Student: The target is a twin-arginine translocation signal domain-containing protein.

Target sequence: MKRREFLKKASTVATIGGVVATAGCIGGGGGLEIQSHRASSGMFGGLEIVGTAKNTSSRTLSYAQVEAVFYDSRGTQLESGFDNINNLGAGRTWEFSIPYLGFDESRVHSYEVFAR

Starting minibinder: GKEELIELAKNMNMRELKSLMYEVAGNWMYYIELRDRGEGDPEEVQRKIDMYNEYFRIVKRYAYIRIREAKEAAQQ

This is the structural model for those sequences.
Amino acid sequence: MKRREFLKKASTVATIGGVVATAGCIGGGGGLEIQSHRASSGMFGGLEIVGTAKNTSSRTLSYAQVEAVFYDSRGTQLESGFDNINNLGAGRTWEFSIPYLGFDESRVHSYEVFAR
Amino acid sequence: GKEELIELAKNMNMRELKSLMYEVAGNWMYYIELRDRGEGDPEEVQRKIDMYNEYFRIVKRYAYIRIREAKEAAQQ
Repeated sequence: MKRREFLKKASTVATIGGVVATAGCIGGGGGLEIQSHRASSGMFGGLEIVGTAKNTSSRTLSYAQVEAVFYDSRGTQLESGFDNINNLGAGRTWEFSIPYLGFDESRVHSYEVFAR
Repeated sequence: GKEELIELAKNMNMRELKSLMYEVAGNWMYYIELRDRGEGDPEEVQRKIDMYNEYFRIVKRYAYIRIREAKEAAQQ
């Protein structure tokens, strides 16, 4: 049974350019679902992960977080980053942005995203 | 306060700003937990939640500024 849950929670290691990752559940009866993510060189010029996350539950989430974990081409874990929101209403979508806060951006080969 | 936070963030590098983002988020979550448990003065707890929410956004903004500065320096 836990193997079917991994389809909802599976994350995909991807090169810069992104692929769909799954969100984990937060709280009872559902939670935060990551619906899109991509690597971007945003308006501020550095690597960031931008995307959308939806509260698929019937309650307000008092707290929601998306974490990004970055890897080099050998699979070595590099810096991680995150974004937060509070009071995300039932059925609402939040646009998150997660800056890469390391000096070694050129080493970044892939990333994973997690709903917490 | 807010003005003190801005002065601090203006002078931090990316590593320091990342650490401050975690600290602010941690305090923010702590007060959310107090509210959810019904502990403390509700008005004061909510004020703290709102304050740390604002602080997180400020520190994140300075993190983006530092990233931009680092990219510009690397192009020289």

Tutor: All structures and binding outcomes here are computed predictions, not measurements.

Student: What happens with leucine in place of Phe56, which sits on the binder's third helix against target Phe82 and Asn84?

Tutor: The variant is far less likely to bind, by the model, and has no reliable placement on the target. Leucine probably cannot reproduce the ring's broad contact with target Phe82. The starting sequence remains the working design.

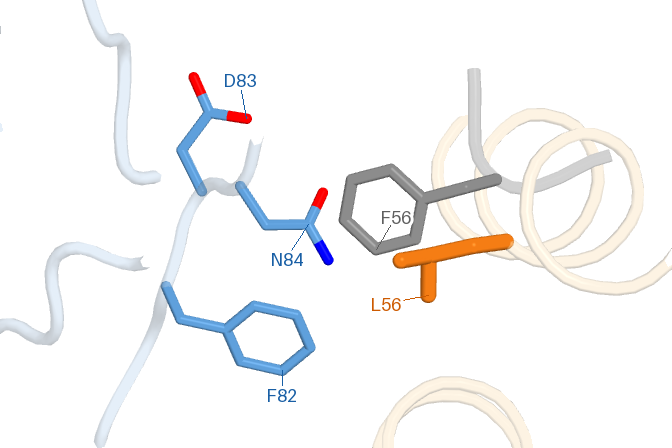
Leucine in place of Phe56 near target Phe82 and Asn84, with the old side chain gray, the new orange and target residues blue. Throughout, dashed lines are the polar contacts of just the one model drawn; the text goes by what most predictions agree on, which may be fewer bonds.

Student: What about aspartate in place of Phe56, plus asparagine in place of Asp36, which hydrogen-bonds to target Ser62?

Tutor: Predicted binding again becomes far less likely, with no trustworthy arrangement. A negative charge near target Phe82 and Asp83 may be costly, though the two changes cannot be separated.

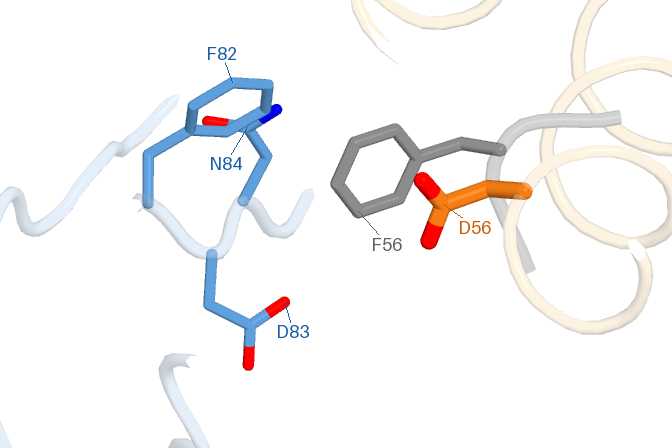
Aspartate in place of Phe56, near target Phe82, Asp83 and Asn84.

Student: On the binder's second helix, Trp28 lies against target Tyr63, Ile85 and Asn86. How does glutamine in place of Trp28 fare?

Tutor: The model makes it far more likely to bind, and it becomes the working design. Glutamine trades that packing for a hydrogen bond to target Asn84. A slender amide, able to donate and accept hydrogen bonds, plausibly suits this asparagine-rich strand better than a bulky ring.

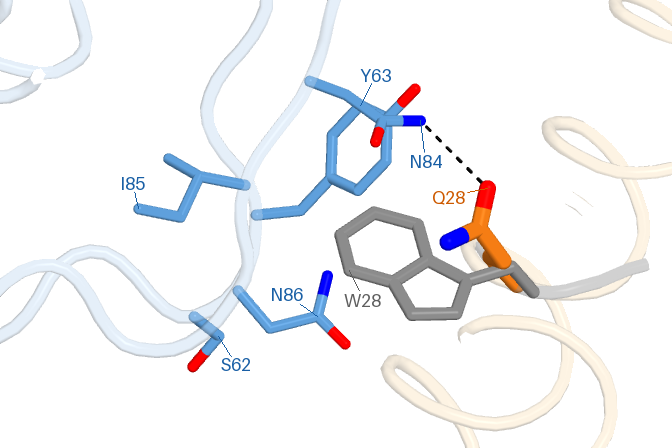
Glutamine in place of Trp28, near target Tyr63, Asn84 and Asn86.

Student: And leucine in place of Met14, which touches target Phe103, with proline in place of Tyr22, which touches target Phe82?

Tutor: The predicted chance of binding is about the same, so neither is kept. Leucine reaches target Leu101 and Phe103, and proline still meets target Phe82. Proline often strains a helix, but the preserved nonpolar contacts may suffice.

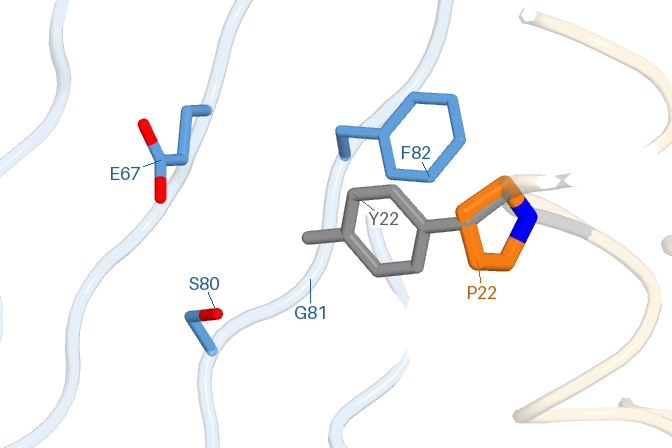
Proline in place of Tyr22, near target Gly81 and Phe82.

Student: Binder Arg68 rests on target Phe44. What does tyrosine in place of Arg68 do?

Tutor: By the model, binding is about as likely, and arginine stays. The binder shifts, but tyrosine still rests on target Phe44, suggesting either side chain can cover that ring.

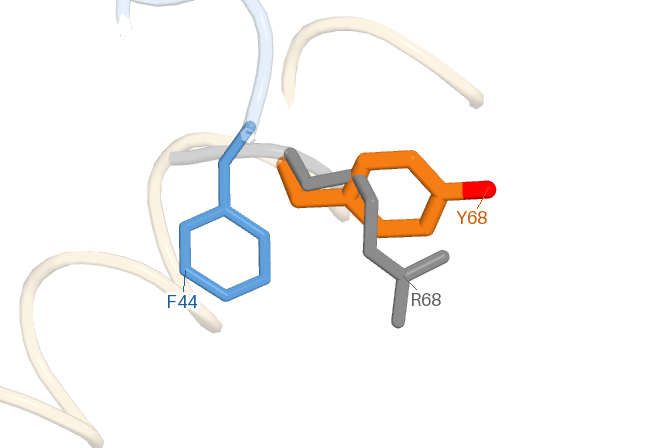
Tyrosine in place of Arg68, beside target Phe44.

Student: Binder Lys60 forms a salt bridge with target Asp83 and hydrogen-bonds to target Ser97's side chain and backbone. What about tyrosine in place of Lys60?

Tutor: That is far less likely to bind, by the model, and no convincing complex emerges. Tyrosine lacks the positive charge and flexible reach that probably let lysine link these two target strands.

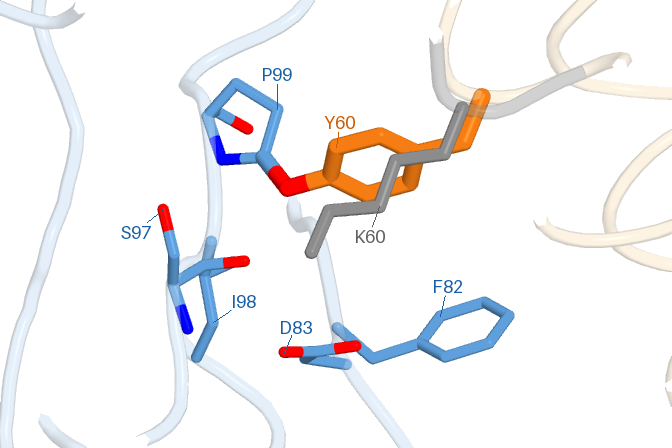
Tyrosine in place of Lys60, near target Asp83 and Ser97.

Student: And aspartate in place of Asn53, which hydrogen-bonds to target Asn86?

Tutor: The modelled likelihood of binding holds level, so asparagine stays. Aspartate only leans on target Asn86. Binder Arg57 gains a salt bridge to target Asp83, while binder Arg35 and Asp36 lose their hydrogen bonds, so gains and losses may cancel.

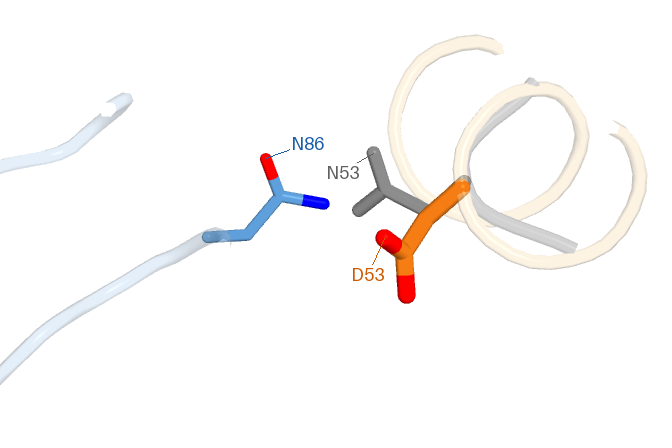
Aspartate in place of Asn53 beside target Asn86, with the old binder superimposed on the new pose.

Student: What about lysine in place of Met21, which touches target Phe82, and leucine in place of Gln28, the partner of target Asn84?

Tutor: Together they make binding far less likely, and the model cannot place the binder reliably. Lysine brings charge to a nonpolar patch, and leucine's side chain cannot hydrogen-bond. Either could be responsible.

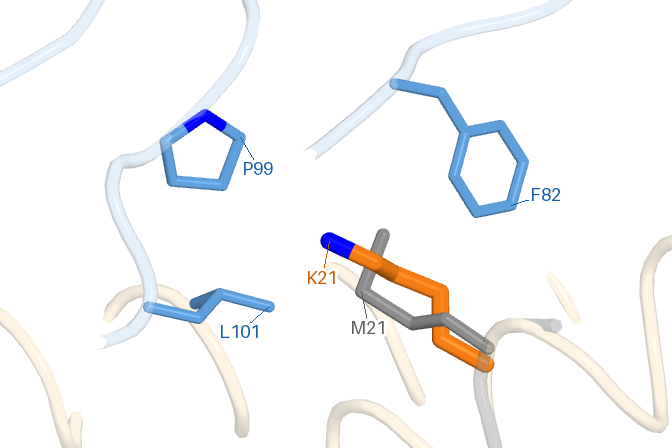
Lysine in place of Met21 near target Phe82, Pro99 and Leu101, superimposed on the earlier pose.

Student: Binder Lys71 touches target Gly45 and forms a salt bridge with target Glu105. What follows from proline in place of Lys71?

Tutor: Binding is predicted to be about equally likely, and the working design stands. The binder shifts, proline makes no lasting contact, and binder Ile67 reaches target Gly46. The salt bridge appears dispensable.

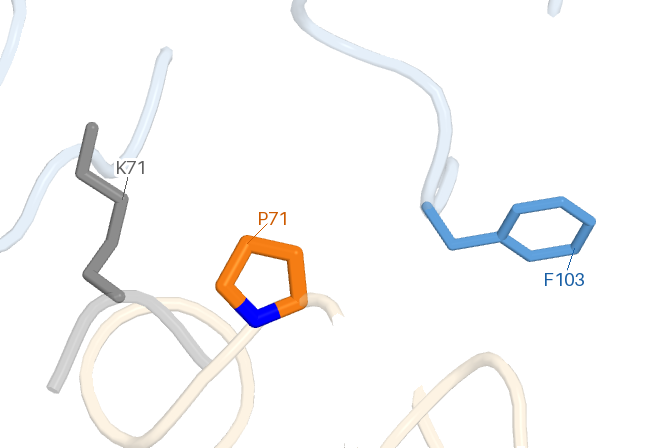
Proline in place of Lys71, with target Phe103 drawn and the old binder superimposed on the new pose.

Student: How about lysine in place of Gln28, at the hydrogen bond to target Asn84?

Tutor: The model finds binding similarly likely, so glutamine remains. Lysine hydrogen-bonds to target Asn84 and Asn86 and lies along target Tyr63, while binder Asn53 loses its hydrogen bond. Another flexible chain with a polar tip seems acceptable here.

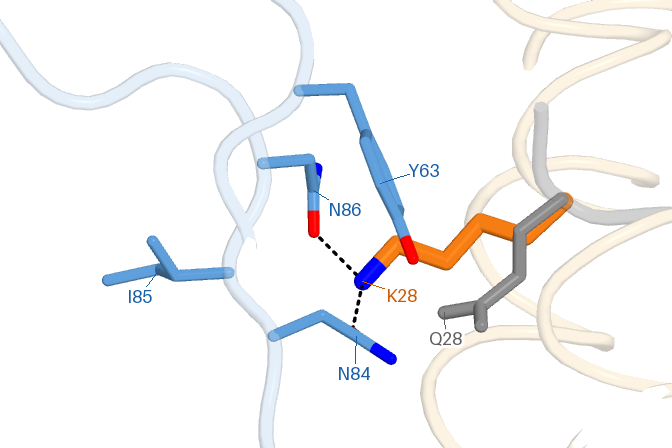
Lysine in place of Gln28, near target Tyr63, Asn84 and Asn86.

Student: What about glutamine in place of Met29, which touches target Tyr63, with alanine in place of Lys71, which meets target Gly45 and Glu105?

Tutor: This variant is more likely to bind, by the model, and both changes enter the working design. Glutamine keeps the contact with target Tyr63 and adds a hydrogen bond to it. Alanine only grazes target Gly45 and Gly46, while binder Ile67 gains contact with target Gly46 and Pro99. The new bond or closer seating could help, but neither change can be credited alone.

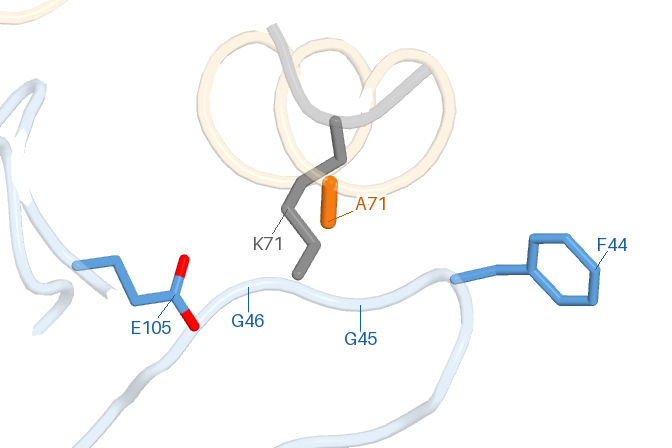
Alanine in place of Lys71, near target Gly45, Gly46 and Glu105.

Student: Binder Gln28 still bonds to target Asn84. What does tyrosine in place of Gln28 give?

Tutor: A far lower predicted chance of binding. Tyrosine touches target Tyr63 and Asn84 and hydrogen-bonds to target Asn86, but binder Lys18 and Asn53 lose hydrogen bonds. As with tryptophan, a large ring may compromise the wider fit despite its local contacts.

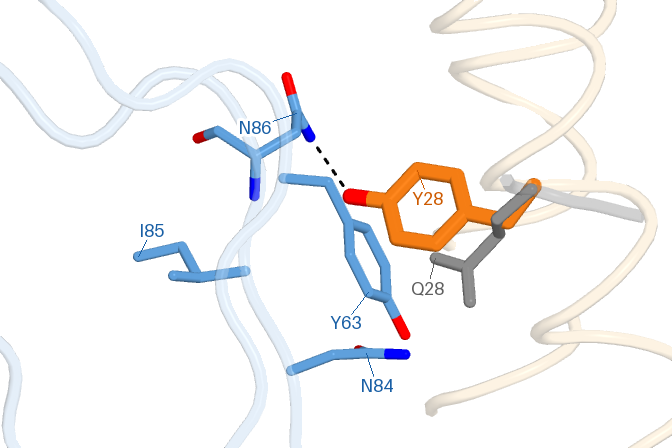
Tyrosine in place of Gln28, near target Tyr63, Asn84 and Asn86.

Student: And leucine in place of Phe56, against target Phe82 and Asn84, now with aspartate in place of Gln75, a loop residue without lasting target contact?

Tutor: The model rates binding far less likely and settles on no dependable complex. Losing the ring is the likelier cause, since that change is damaging alone.

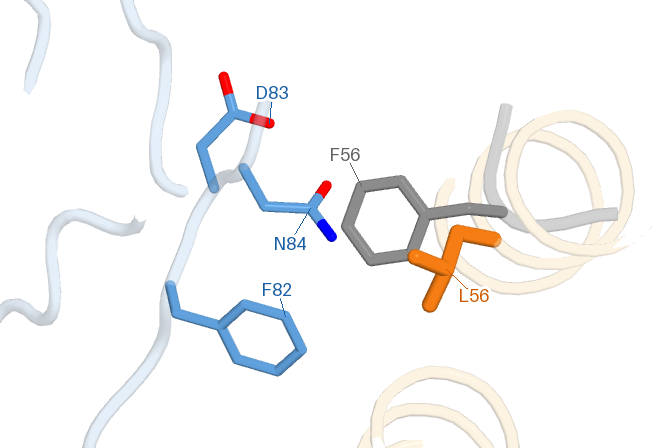
Leucine in place of Phe56, near target Phe82, Asp83 and Asn84.

Student: What about threonine in place of Asn53, the hydrogen-bond partner of target Asn86?

Tutor: Predicted binding is about as likely as before, so it is not kept. Threonine preserves the bond, and binder Gln28 also bonds to target Asn86. A small polar side chain seems sufficient.

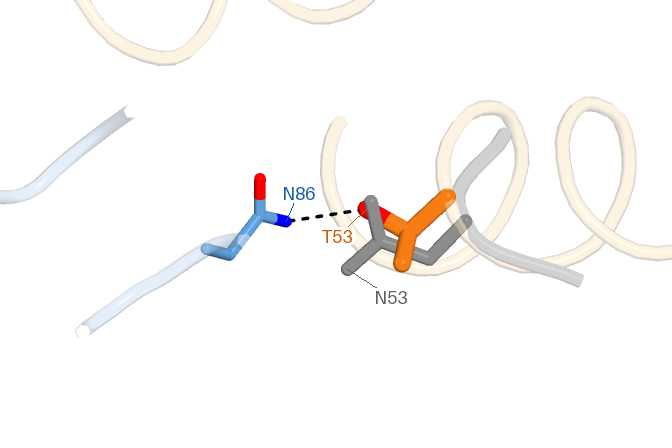
Threonine in place of Asn53, beside target Asn86.

Student: Binder Met14 now touches target Leu101, Gly102 and Phe103, while binder Ala71 skims target Gly45 and Gly46. What about phenylalanine in place of Met14 and methionine in place of Ala71?

Tutor: The pair is far less likely to bind, by the model. Phenylalanine keeps the same partners and methionine reaches target Glu105. However, binder Ile67 loses its packing, and binder Tyr64 its bond to target Ser97. Added bulk at either position may unseat the third helix.

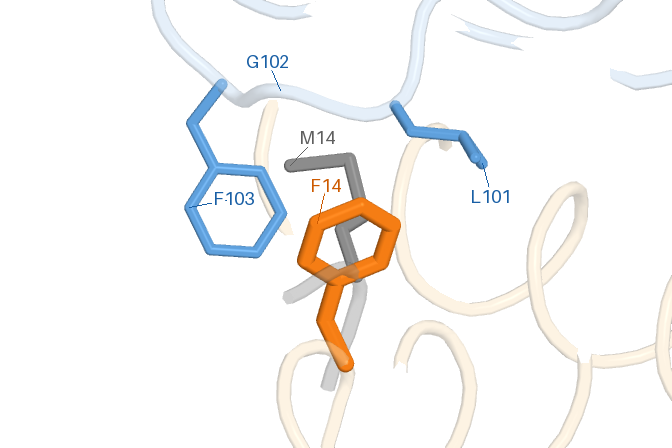
Phenylalanine in place of Met14, near target Leu101, Gly102 and Phe103.

Student: And histidine in place of Ile32, which sits against target Ser62 and Tyr63?

Tutor: Binding becomes far less likely in the prediction. Histidine keeps both partners and adds a hydrogen bond to target Asn86, so the contacts do not explain the drop.

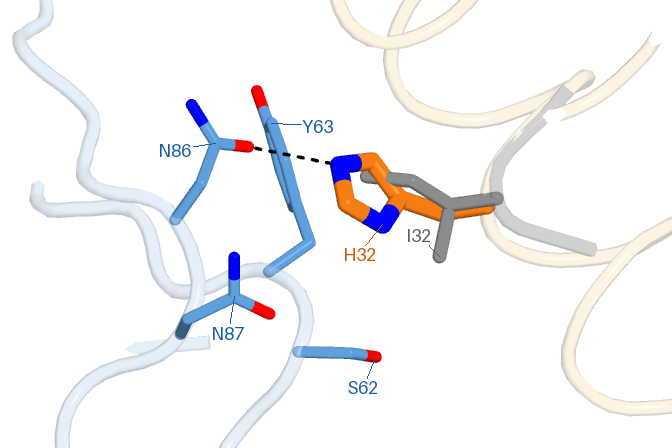
Histidine in place of Ile32, near target Ser62, Tyr63 and Asn86.

Student: What does arginine in place of Phe56 do, at the contact with target Phe82 and Asn84?

Tutor: The computed chance of binding falls steeply, and the binder's placement becomes uncertain. Like leucine and aspartate, arginine lacks the aromatic ring that this spot seems to need.

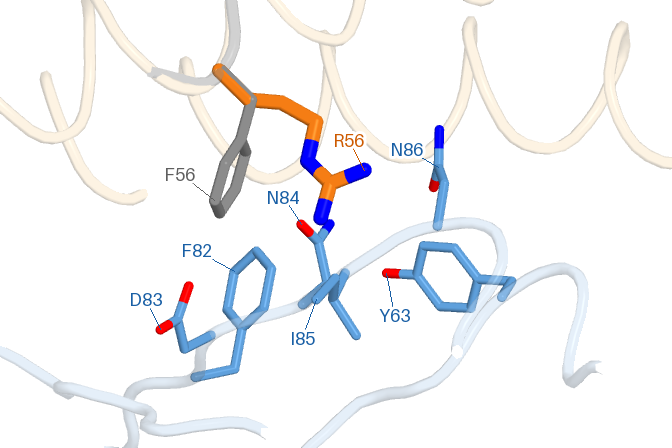
Arginine in place of Phe56 near target Phe82, Asp83 and Asn84, superimposed on the earlier pose.

Student: Binder Ile32 touches target Ser62 and Tyr63, and binder Asp36 hydrogen-bonds to that serine. What about tyrosine in place of Ile32, with glutamine in place of Asp36?

Tutor: By the model, this too is far less likely to bind. Tyrosine touches target Ser62 and Asn86 but misses target Tyr63, and glutamine only brushes target Ser62. Either a ring at position 32 or the lost hydrogen bond could matter.

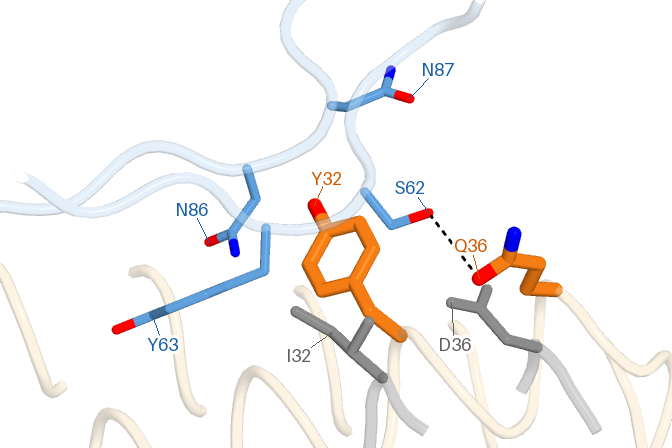
Tyrosine in place of Ile32 and glutamine in place of Asp36, near target Ser62, Tyr63 and Asn86.

Student: And histidine in place of Gln28 with serine in place of Asp36, at the hydrogen bonds to target Asn84 and Ser62 respectively?

Tutor: Predicted binding is far less likely, with no credible complex to inspect. Histidine may be too rigid to mimic glutamine, or serine too short to reach its partner.

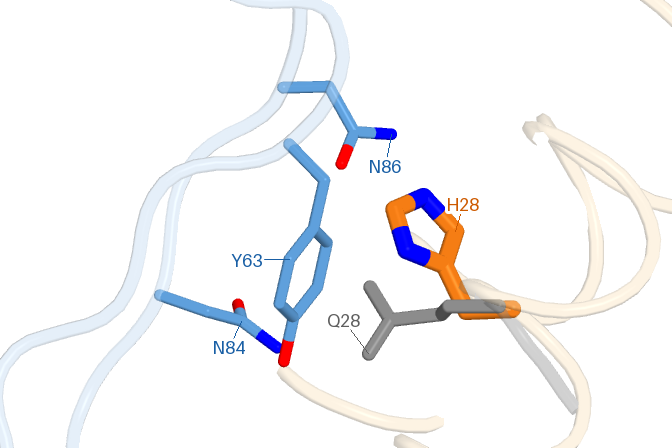
Histidine in place of Gln28 near target Tyr63, Asn84 and Asn86, superimposed on the earlier pose.

Student: Which design is best overall?

Tutor: The one with glutamine in place of both Trp28 and Met29, and alanine in place of Lys71. By the model, it is far more likely to bind than the starting design, and its interface is confidently predicted.

Final minibinder: GKEELIELAKNMNMRELKSLMYEVAGNQQYYIELRDRGEGDPEEVQRKIDMYNEYFRIVKRYAYIRIREAAEAAQQ

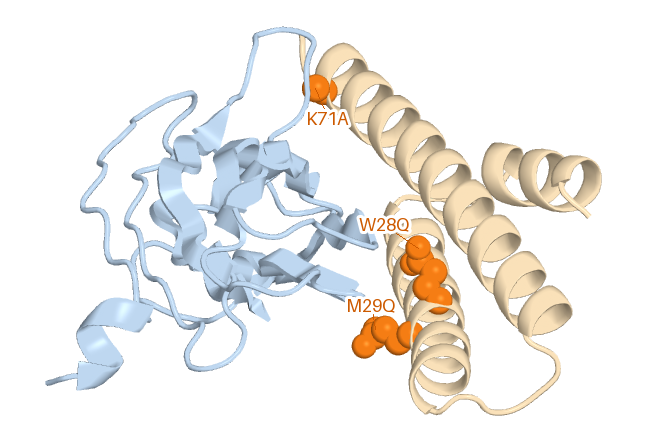
The final complex, with the target pale blue, the binder pale orange and the side chains of binder Gln28, Gln29 and Ala71 as orange spheres.

Student: So what does this target want from a binder?

Tutor: The predictions favor an aromatic ring at binder position 56 against target Phe82, with nonpolar Met21 nearby, and a lysine at 60 linking target Asp83 and Ser97. They favor a slender, polar-tipped side chain at 28 for target Asn84, and isoleucine at 32 against target Ser62 and Tyr63. Glutamine at 29 and alanine at 71 are favored as a pair. Binder position 53 accepts several small polar residues, and 68 takes arginine or tyrosine.

The predictions argue against replacing binder Phe56 or Lys60, and against rings at 28 or 32. Charge at 21, added bulk at 14 or 71, and losing binder Asp36 also look risky, though each appears only alongside another change.